User: How does the starting design sit on its target, the Mos1 transposase HTH domain-containing protein from Rhynchophorus ferrugineus?

Target: MDKKEFRVLIKYCFLKGKNTVEAKTWLDAEFSDTAPRKSTIKDWYAKFRRDEMSTEDGERSGCPKEVAADDNI

Starting antibody Fv: VH: EVQLVESGGGLVQPGGSLRLSCAASGYTFTDYDINWVRQAPGKGLEWVGDIDPKDGSTNYNQNFKDRFTISRDKSKNTAYLQMNSLRAEDTAVYYCARDPKYLSDYPSMDYWGQGTLVTVSS VL: DIQMTQSPSSLSASVGDRVTITCRASESIDDFDKNYLNWFQQKPGKAPKLLIYSASNLASGVPSRFSGSGSGTDFTLTISSLQPEDFATYYCHQDFMTSMAFGQGTKVEIK

Predicted starting complex, target first:
């Protein structure tokens, strides 16, 4: 239940186009009381949207750091 | 019926401390976050912070993070705002409001307390 | 953080007038479905009262002369026929991010 692990799962939800209600519902079903708060999910969605806008000139995968290229490419 | 009641406001000197209470009733306390919002005289609304009453986790407006602490007591269905190192600009009516813990189609911030006045004056 | 800007800061109107208040978010406040934009009414000495949630949904007990519209960054509150009890200050509010924020308010006064 590492913060990095939840970040990856939330990014998956964002890339699949799930709204934050759907994302929260899925994470609660999998992790119960240890699932991220709704505010945490929304904050990550805002960050991923900003990142998506900054990388729109190139493609990014939903995978962890070693798959995602340096956005200076 | 859903009720939120703030208390603990009053007159305090600069540099002083004060603890506000938000007593909740008429709903399951751990199903809703509690938010603190303040309003200085003649000014707009300013979010102070929130607490998840189930596990006690909090978020703060960065302007207040080092001076204000939010806590709760589940056995009393009560959230608290501890304010330290108070300044004249902290003079405001302090409200608590609930926000649904689950991201369903429930309205946000649908019930507010009536507020408690904090006056910081020499 | 997301800044919320209302326009106008104040307006004077007569009973029966159509009133429009706008609110602009500094970045999008939607999650591909819902817009996390709320409207509150506040009368002097009273707590804010929720009018509109999710940009366009009327809160319980709110008269149908109130309506909300908009998406993404640009939102509008409309009062179709202003009533005496509608003279108040109105706030938009975003609860998309943890650091939620209110607009500066719009005071609606009797002409």
């Amino acid at each position: 239940m590492d913060k990095k692990e939840f970040r990856v799962l939330i990014k998956y939800c964002f890339l699949k186009g799930k709204n934050t209600v759907e994302a929260k519902t899925w994470l609660d079903a999998e992790f119960s009381d240890t699932a991220p708060r709704k505010s945490t999910i929304k904050d990550w969605y805002a960050k991923f949207r900003r990142d998506e806008m900054s990388t729109e000139d190139g493609e990014r995968s939903g995978c962890p750091k070693e798959v995602a290229a340096d956005d200076n490419i | 019926e859903v009720q939120l009641v703030e208390s603990g406001g009053g007159l305090v000197q600069p540099g002083g401390s004060l603890r506000l209470s938000c007593a909740a009733s008429g709903y399951t306390f751990t199903d809703y976050d509690i938010n603190w919002v303040r309003q200085a005289p003649g000014k707009g609304l300013e979010w102070v912070g929130d607490i998840d009453p189930k596990d006690g986790s909090t978020n703060y407006n960065q302007n207040f993070k080092d001076r204000f602490t939010i806590s709760r007591d589940k056995s009393k269905n009560t959230a608290y705002l501890q304010m330290n190192s108070l300044r004249a600009e902290d003079t405001a009516v302090y409200y608590c409001a609930r926000d649904p813990k689950y991201l369903s189609d429930y309205p946000s911030m649908d019930y507010w307390g009536q507020g408690t006045l904090v006056t910081v004056s020499s | 953080d997301i800044q919320m800007t209302q326009s106008p800061s104040s307006l004077s109107a007569s009973v029966g007038d159509r009133v429009t208040i706008t609110c602009r978010a500094s970045e999008s406040i939607d999650d591909f479905d819902k817009n996390y934009l709320n409207w509150f009414q506040q009368k002097p000495g009273k707590a804010p009262k929720l009018l509109i949630y999710s940009a366009s949904n009327l809160a319980s007990g709110v008269p149908s002369r109130f309506s909300g519209s908009g998406s993404g960054t640009d939102f509008t509150l409309t009062i179709s026929s202003l009533q005496p009890e509608d003279f108040a200050t109105y706030y938009c509010h975003q609860d998309f991010m943890t650091s939620m924020a209110f607009g500066q308010g719009t005071k609606v006064e009797i002409k």

Reply: All structures and binding effects here are computed predictions, not laboratory measurements. Numbering is sequential along each chain. HC and LC mark the antibody's heavy and light chains; unmarked residues are the target's.

HC Asp33, Asp50 and Asp52 gather around Arg37, and HC Asp99 pairs with Lys38. The LC loops cover Phe14, Asn19, Thr20 and the helical stretch from Ser39 to Arg49.

User: LC Asp31 touches Asn19 and hydrogen-bonds to Thr20. Is LC aspartate 31 to isoleucine a gain-of-affinity swap?

Reply: Yes, predicted affinity improves greatly, making this the working design. Isoleucine rests against Phe14, Tyr45 and Arg49, and reaching that patch probably helps. Elsewhere, hydrogen bonds form to Arg37, Ser39 and Arg49, while LC Asp30 loses its salt bridge and LC Asp33 its hydrogen bond.

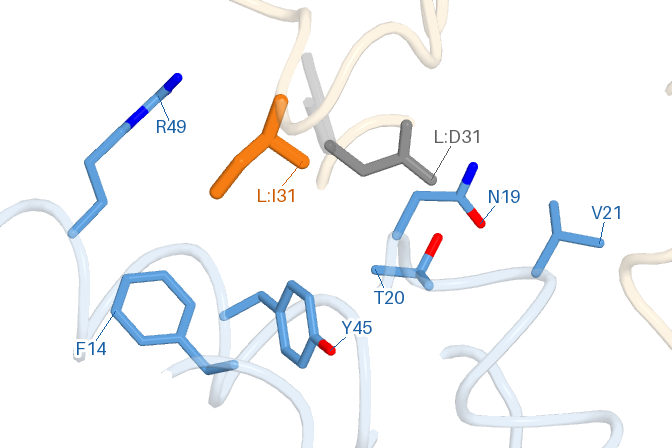
LC aspartate 31 to isoleucine near Phe14, Thr20, Tyr45 and Arg49, with the old side chain gray, the new orange and the target blue. Only one of the repeated predictions is pictured each time, with dashes for its possible hydrogen bonds; some don't hold up in repeat predictions, and the text doesn't count them.

User: LC Phe32 lies against Phe14, Gly17, Lys18, Asn19 and Tyr45. How would binding shift with LC phenylalanine 32 to methionine?

Reply: It is predicted to weaken sharply. Methionine keeps every contact except Tyr45, suggesting that a flat ring fills this site better.

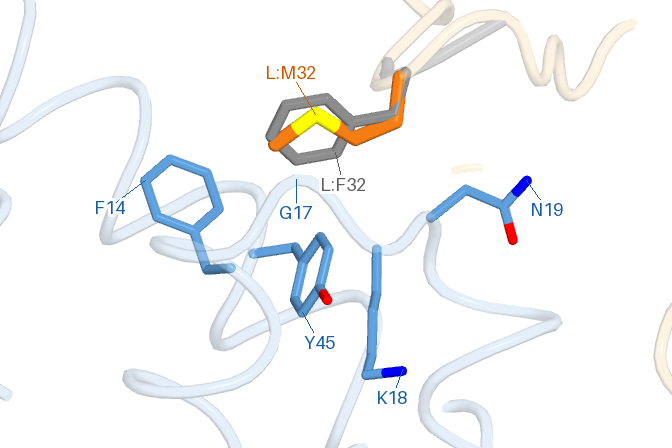
LC phenylalanine 32 to methionine near Phe14, Asn19 and Tyr45.

User: HC Lys54 forms a salt bridge with the target's Asp33. Would HC lysine 54 to glutamate make the binder better?

Reply: Probably not; the prediction is worse. Glutamate finds no stable partner and the antibody sits differently, perhaps because attraction becomes repulsion.

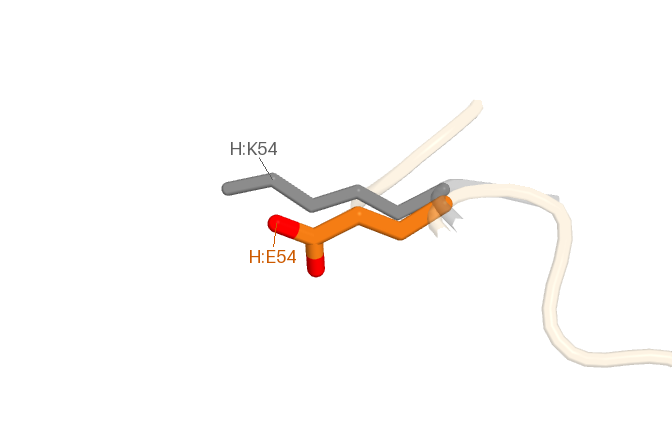
HC lysine 54 to glutamate, with the old binder overlaid on the new pose.

User: LC Tyr36 hydrogen-bonds to Thr20 and leans on it and Lys42. Does LC tyrosine 36 to aspartate improve recognition?

Reply: No, modelled recognition worsens. Aspartate pairs with Lys42 but loses Thr20, probably being too short. Neighboring contacts with Phe14 and Arg49 also go.

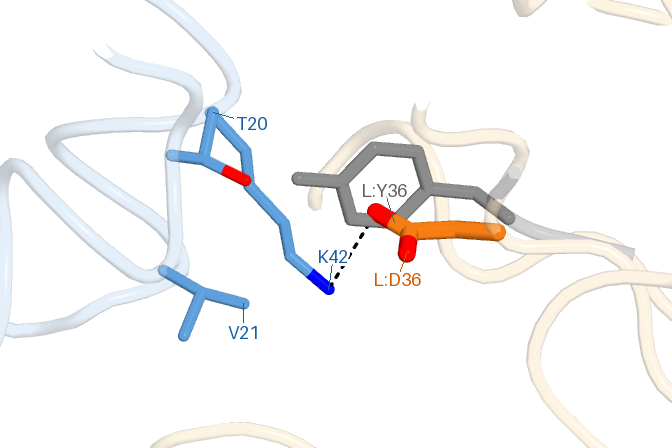
LC tyrosine 36 to aspartate near Thr20, Val21 and Lys42.

User: At that same Thr20 contact, does LC tyrosine 36 to phenylalanine gain affinity?

Reply: No, predicted affinity falls steeply, and no reliable pose emerges. Only the hydroxyl is removed, so its hydrogen bond probably matters.

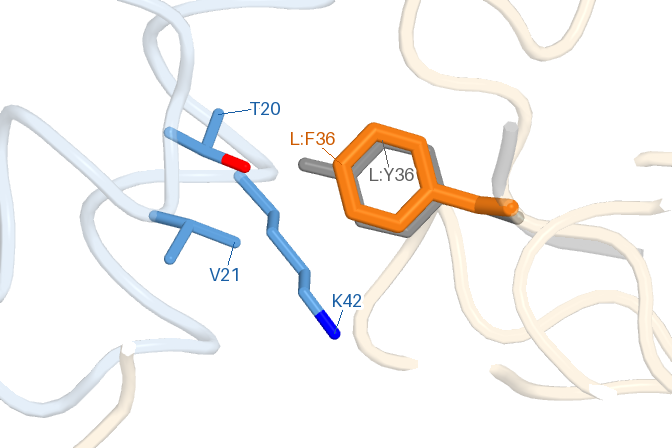
LC tyrosine 36 to phenylalanine near Thr20, Val21 and Lys42.

User: HC Leu103 has no lasting contact, while LC Ser28 hydrogen-bonds to Arg49. How would binding shift with HC leucine 103 to valine plus LC serine 28 to threonine?

Reply: It is expected to weaken greatly, with the placement uncertain. Both introduce branching near the backbone, which might disturb the loops, but neither can be singled out.

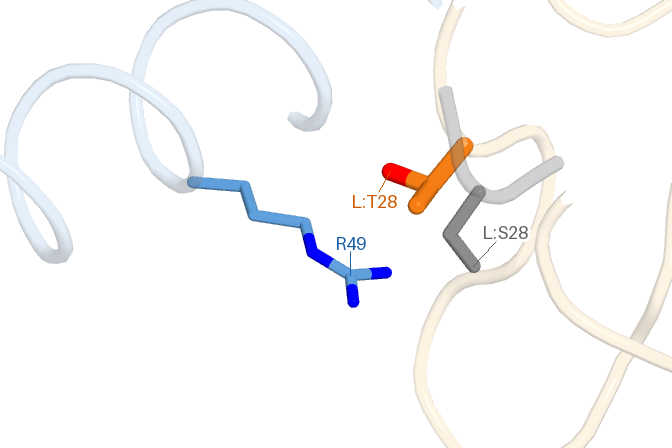
LC serine 28 to threonine near Arg49.

User: LC Asp95 holds Lys42 through a salt bridge and a backbone hydrogen bond. Would LC aspartate 95 to arginine make a better binder?

Reply: Probably not; it looks much worse, without a dependable pose. Arginine would face another positive charge, a likely source of repulsion.

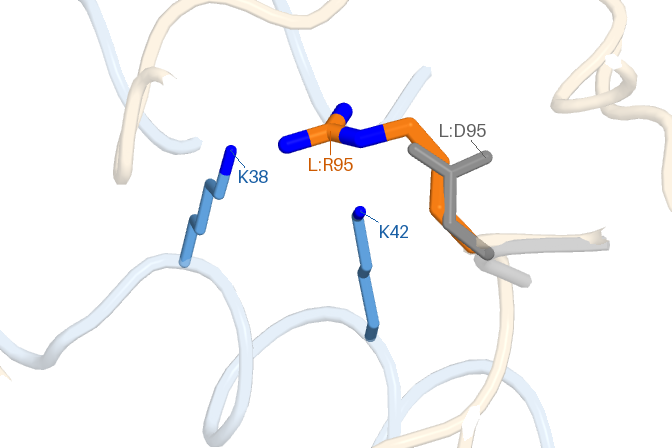
LC aspartate 95 to arginine, overlaid on the earlier pose near Lys38 and Lys42.

User: HC Asp52 rests against Arg37. Does HC aspartate 52 to tyrosine improve recognition?

Reply: No, predicted recognition is far worse, and the pose is unresolved. A bulky neutral ring may crowd the acidic cluster around Arg37.

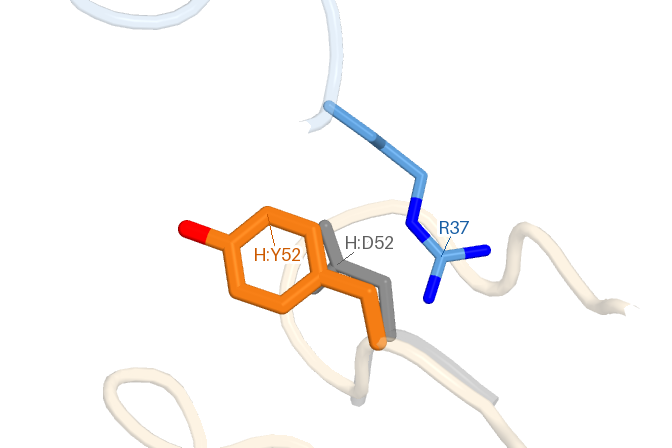
HC aspartate 52 to tyrosine, overlaid on the earlier pose near Arg37.

User: HC Ser57 has a backbone hydrogen bond with Arg37, and HC Asp99 pairs with Lys38. Do HC serine 57 to aspartate and HC aspartate 99 to glutamate together gain affinity?

Reply: Yes, computed affinity improves, and both enter the working design. HC Asp57 keeps the backbone bond, adding packing and a salt bridge with Arg37. HC Glu99 still pairs with Lys38 and now lies along it. Either could be helping.

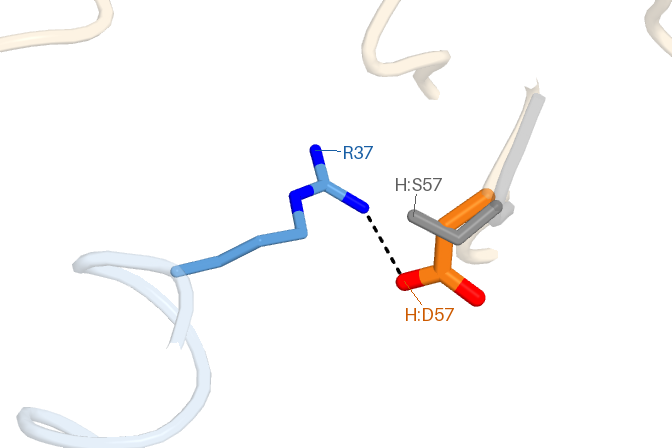
HC serine 57 to aspartate near Arg37.

User: HC Ser104 grazes Val21, and LC Asp30 has a backbone hydrogen bond with Arg49. How would binding shift with HC serine 104 to glutamate plus LC aspartate 30 to glutamine?

Reply: It is predicted to weaken markedly, though both contacts persist. HC Glu99 gains a bridge to Lys42, but some packing on Lys38, Phe14 and Asn19 disappears. Those indirect losses may contribute; the responsible swap is unclear.

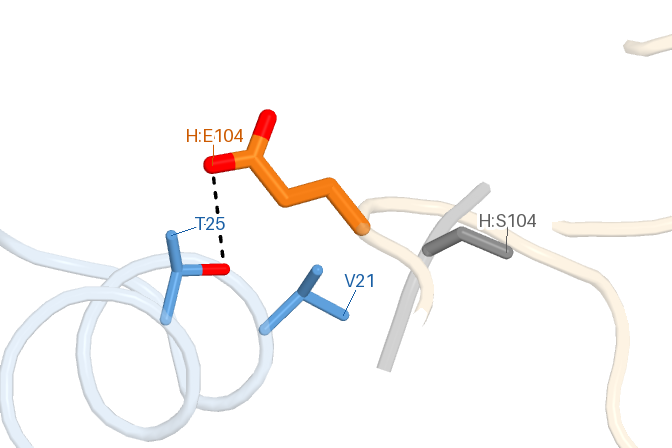
HC serine 104 to glutamate near Val21 and Thr25.

User: LC Tyr36 still touches Thr20 and Lys42. Would LC tyrosine 36 to arginine make the binder better?

Reply: Probably not; it looks far worse, with no trustworthy placement. Arginine presumably cannot reproduce tyrosine's fit, and it brings positive charge toward Lys42.

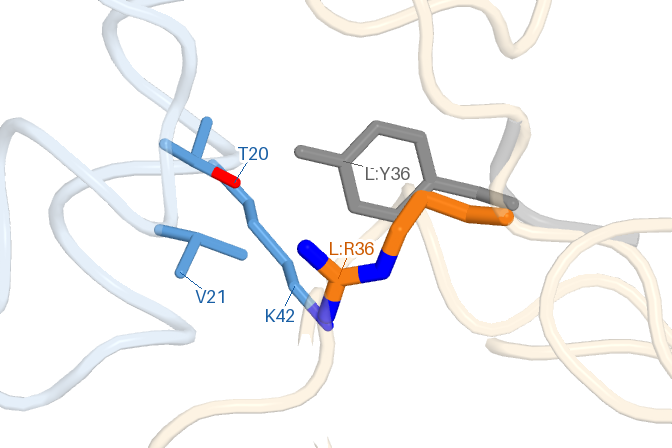
LC tyrosine 36 to arginine, overlaid on the earlier pose near Thr20 and Lys42.

User: LC Ser28 hydrogen-bonds to Arg49, and LC Phe96 touches Ala46 and Arg49. Does LC serine 28 to tyrosine with LC phenylalanine 96 to tyrosine improve recognition?

Reply: No, modelled recognition declines. LC Tyr28 trades hydrogen bonds for packing on Arg49 and Met53, while LC Tyr96 retains only Ala46. LC Asp30 regains its bridge, but LC Ile31 leaves Phe14 and Arg49. Together the swaps may crowd this area.

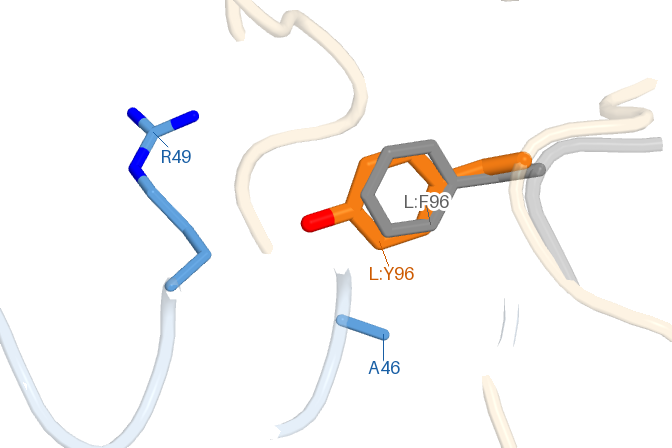
LC phenylalanine 96 to tyrosine near Ala46 and Arg49.

User: LC Ile31 sits against Phe14, Tyr45 and Arg49. Is LC isoleucine 31 to glutamate a gain-of-affinity swap?

Reply: Yes, predicted affinity rises, and this becomes the working design. Glutamate forms a salt bridge with Arg49, plausibly reaching where the shorter original aspartate could not. HC Asp52 now bridges to Arg37, HC Tyr102 meets Asp28, and LC Phe32 gains a backbone bond with Asn19. Some contacts with Lys38, Arg49 and Arg50 drop away.

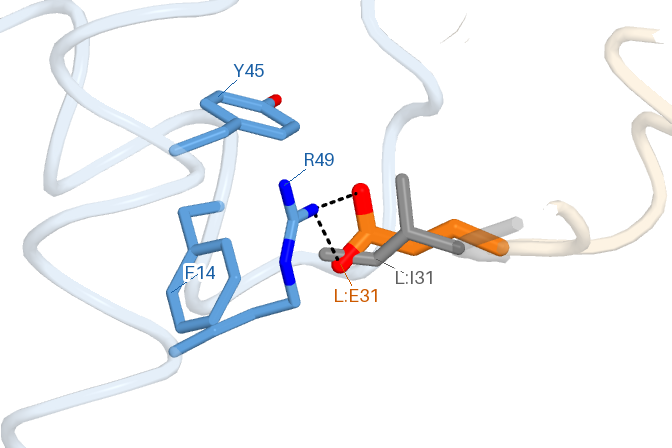
LC isoleucine 31 to glutamate near Phe14, Tyr45 and Arg49.

User: HC Asp33 pairs with Arg37, and HC Ser104 skims Val21. How would binding shift with HC aspartate 33 to serine plus HC serine 104 to alanine?

Reply: It would likely weaken. Alanine still skims Val21, but serine only brushes Arg37, and HC Asp52 loses its bridge too. A depleted acidic cluster is a plausible cause, though this step cannot separate the swaps.

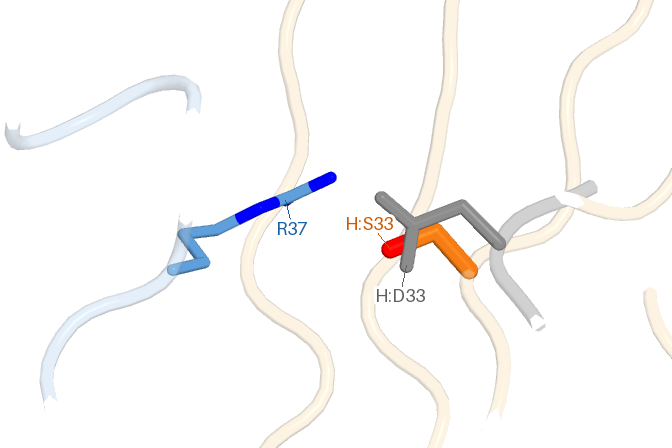
HC aspartate 33 to serine near Arg37.

User: LC Phe96 lies against Arg49. Would LC phenylalanine 96 to arginine make a better binder?

Reply: Probably not; the prediction is worse. Arginine still touches Arg49, but the like charges presumably repel. LC Glu31 also takes up contacts with Asn19 and Tyr45 as LC Phe32 loosens there.

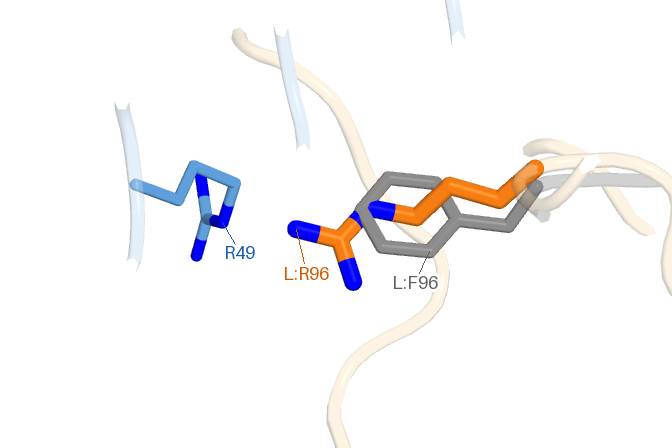
LC phenylalanine 96 to arginine near Arg49.

User: HC Asp57 bridges to Lys3 and Arg37, while HC Thr58 grazes Arg37. Does HC aspartate 57 to glutamine with HC threonine 58 to alanine improve recognition?

Reply: No, computed recognition worsens. Glutamine hydrogen-bonds to Arg37 but cannot form salt bridges, and alanine has no steady contact. HC Asp33 and Asp50 lose their bridges too. Lost charge pairing may explain it, though either swap could contribute.

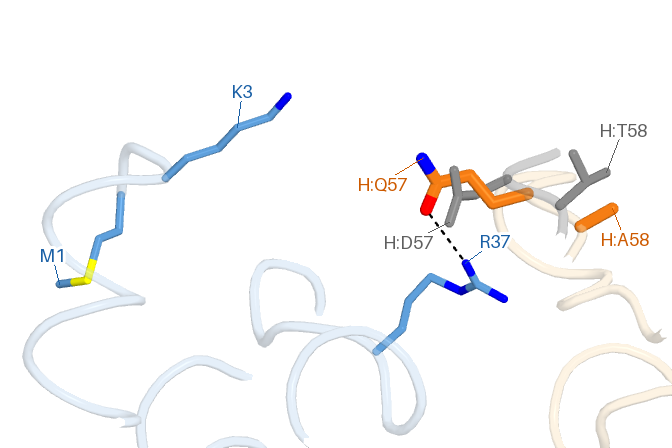
HC aspartate 57 to glutamine and HC threonine 58 to alanine near Met1, Lys3 and Arg37.

User: LC Thr98 hydrogen-bonds to Asp43 and the backbone of Ser39. Does LC threonine 98 to aspartate gain affinity?

Reply: No, predicted affinity drops heavily, leaving the pose uncertain. Aspartate removes a hydrogen-bond donor and probably repels Asp43.

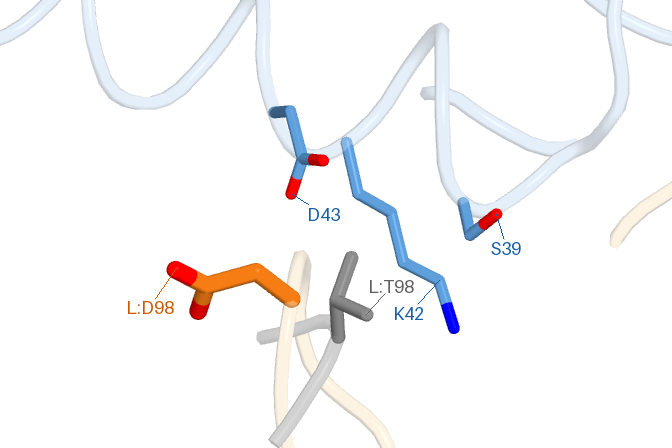
LC threonine 98 to aspartate, overlaid on the earlier pose near Ser39, Lys42 and Asp43.

User: LC Tyr36 now hydrogen-bonds to Thr20's side chain and backbone. How would binding shift with LC tyrosine 36 to lysine?

Reply: It is expected to weaken greatly, with no convincing pose. A flexible, positive side chain probably cannot replace a hydroxyl held in place by a ring.

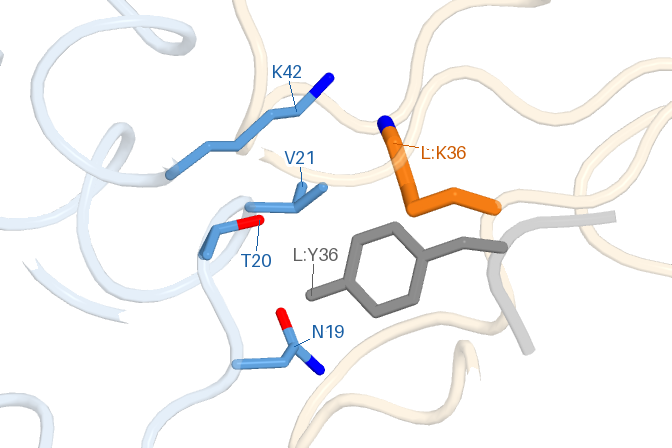
LC tyrosine 36 to lysine, overlaid on the earlier pose near Thr20 and Lys42.

User: Which design comes out best, and what does this target want?

Reply: The best carries HC Asp57, HC Glu99 and LC Glu31. It is predicted to bind far better than the start, with a confidently modelled interface.

Final design: VH: EVQLVESGGGLVQPGGSLRLSCAASGYTFTDYDINWVRQAPGKGLEWVGDIDPKDGDTNYNQNFKDRFTISRDKSKNTAYLQMNSLRAEDTAVYYCAREPKYLSDYPSMDYWGQGTLVTVSS VL: DIQMTQSPSSLSASVGDRVTITCRASESIDEFDKNYLNWFQQKPGKAPKLLIYSASNLASGVPSRFSGSGSGTDFTLTISSLQPEDFATYYCHQDFMTSMAFGQGTKVEIK

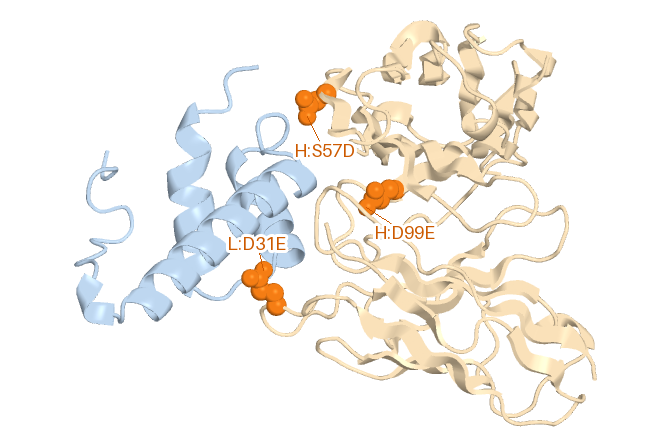
The final complex, target pale blue and binder pale orange, with changed side chains as orange spheres.

The predictions favor surrounding Arg37 with aspartates at HC 33, 50, 52 and 57, and keeping lysine at HC 54 near the target's Asp33. Around Arg49, they favor glutamate at LC 31 and phenylalanine at LC 96. They also favor an aromatic ring at LC 32 against Phe14 and Tyr45, tyrosine at LC 36 for Thr20, aspartate at LC 95 near Lys42, and threonine at LC 98 for Ser39 and Asp43.

They disfavor positive charge beside Lys42 or Arg49, negative charge facing the target's Asp33 or Asp43, a bulky ring within the Arg37 cluster, and every tested replacement for LC Tyr36.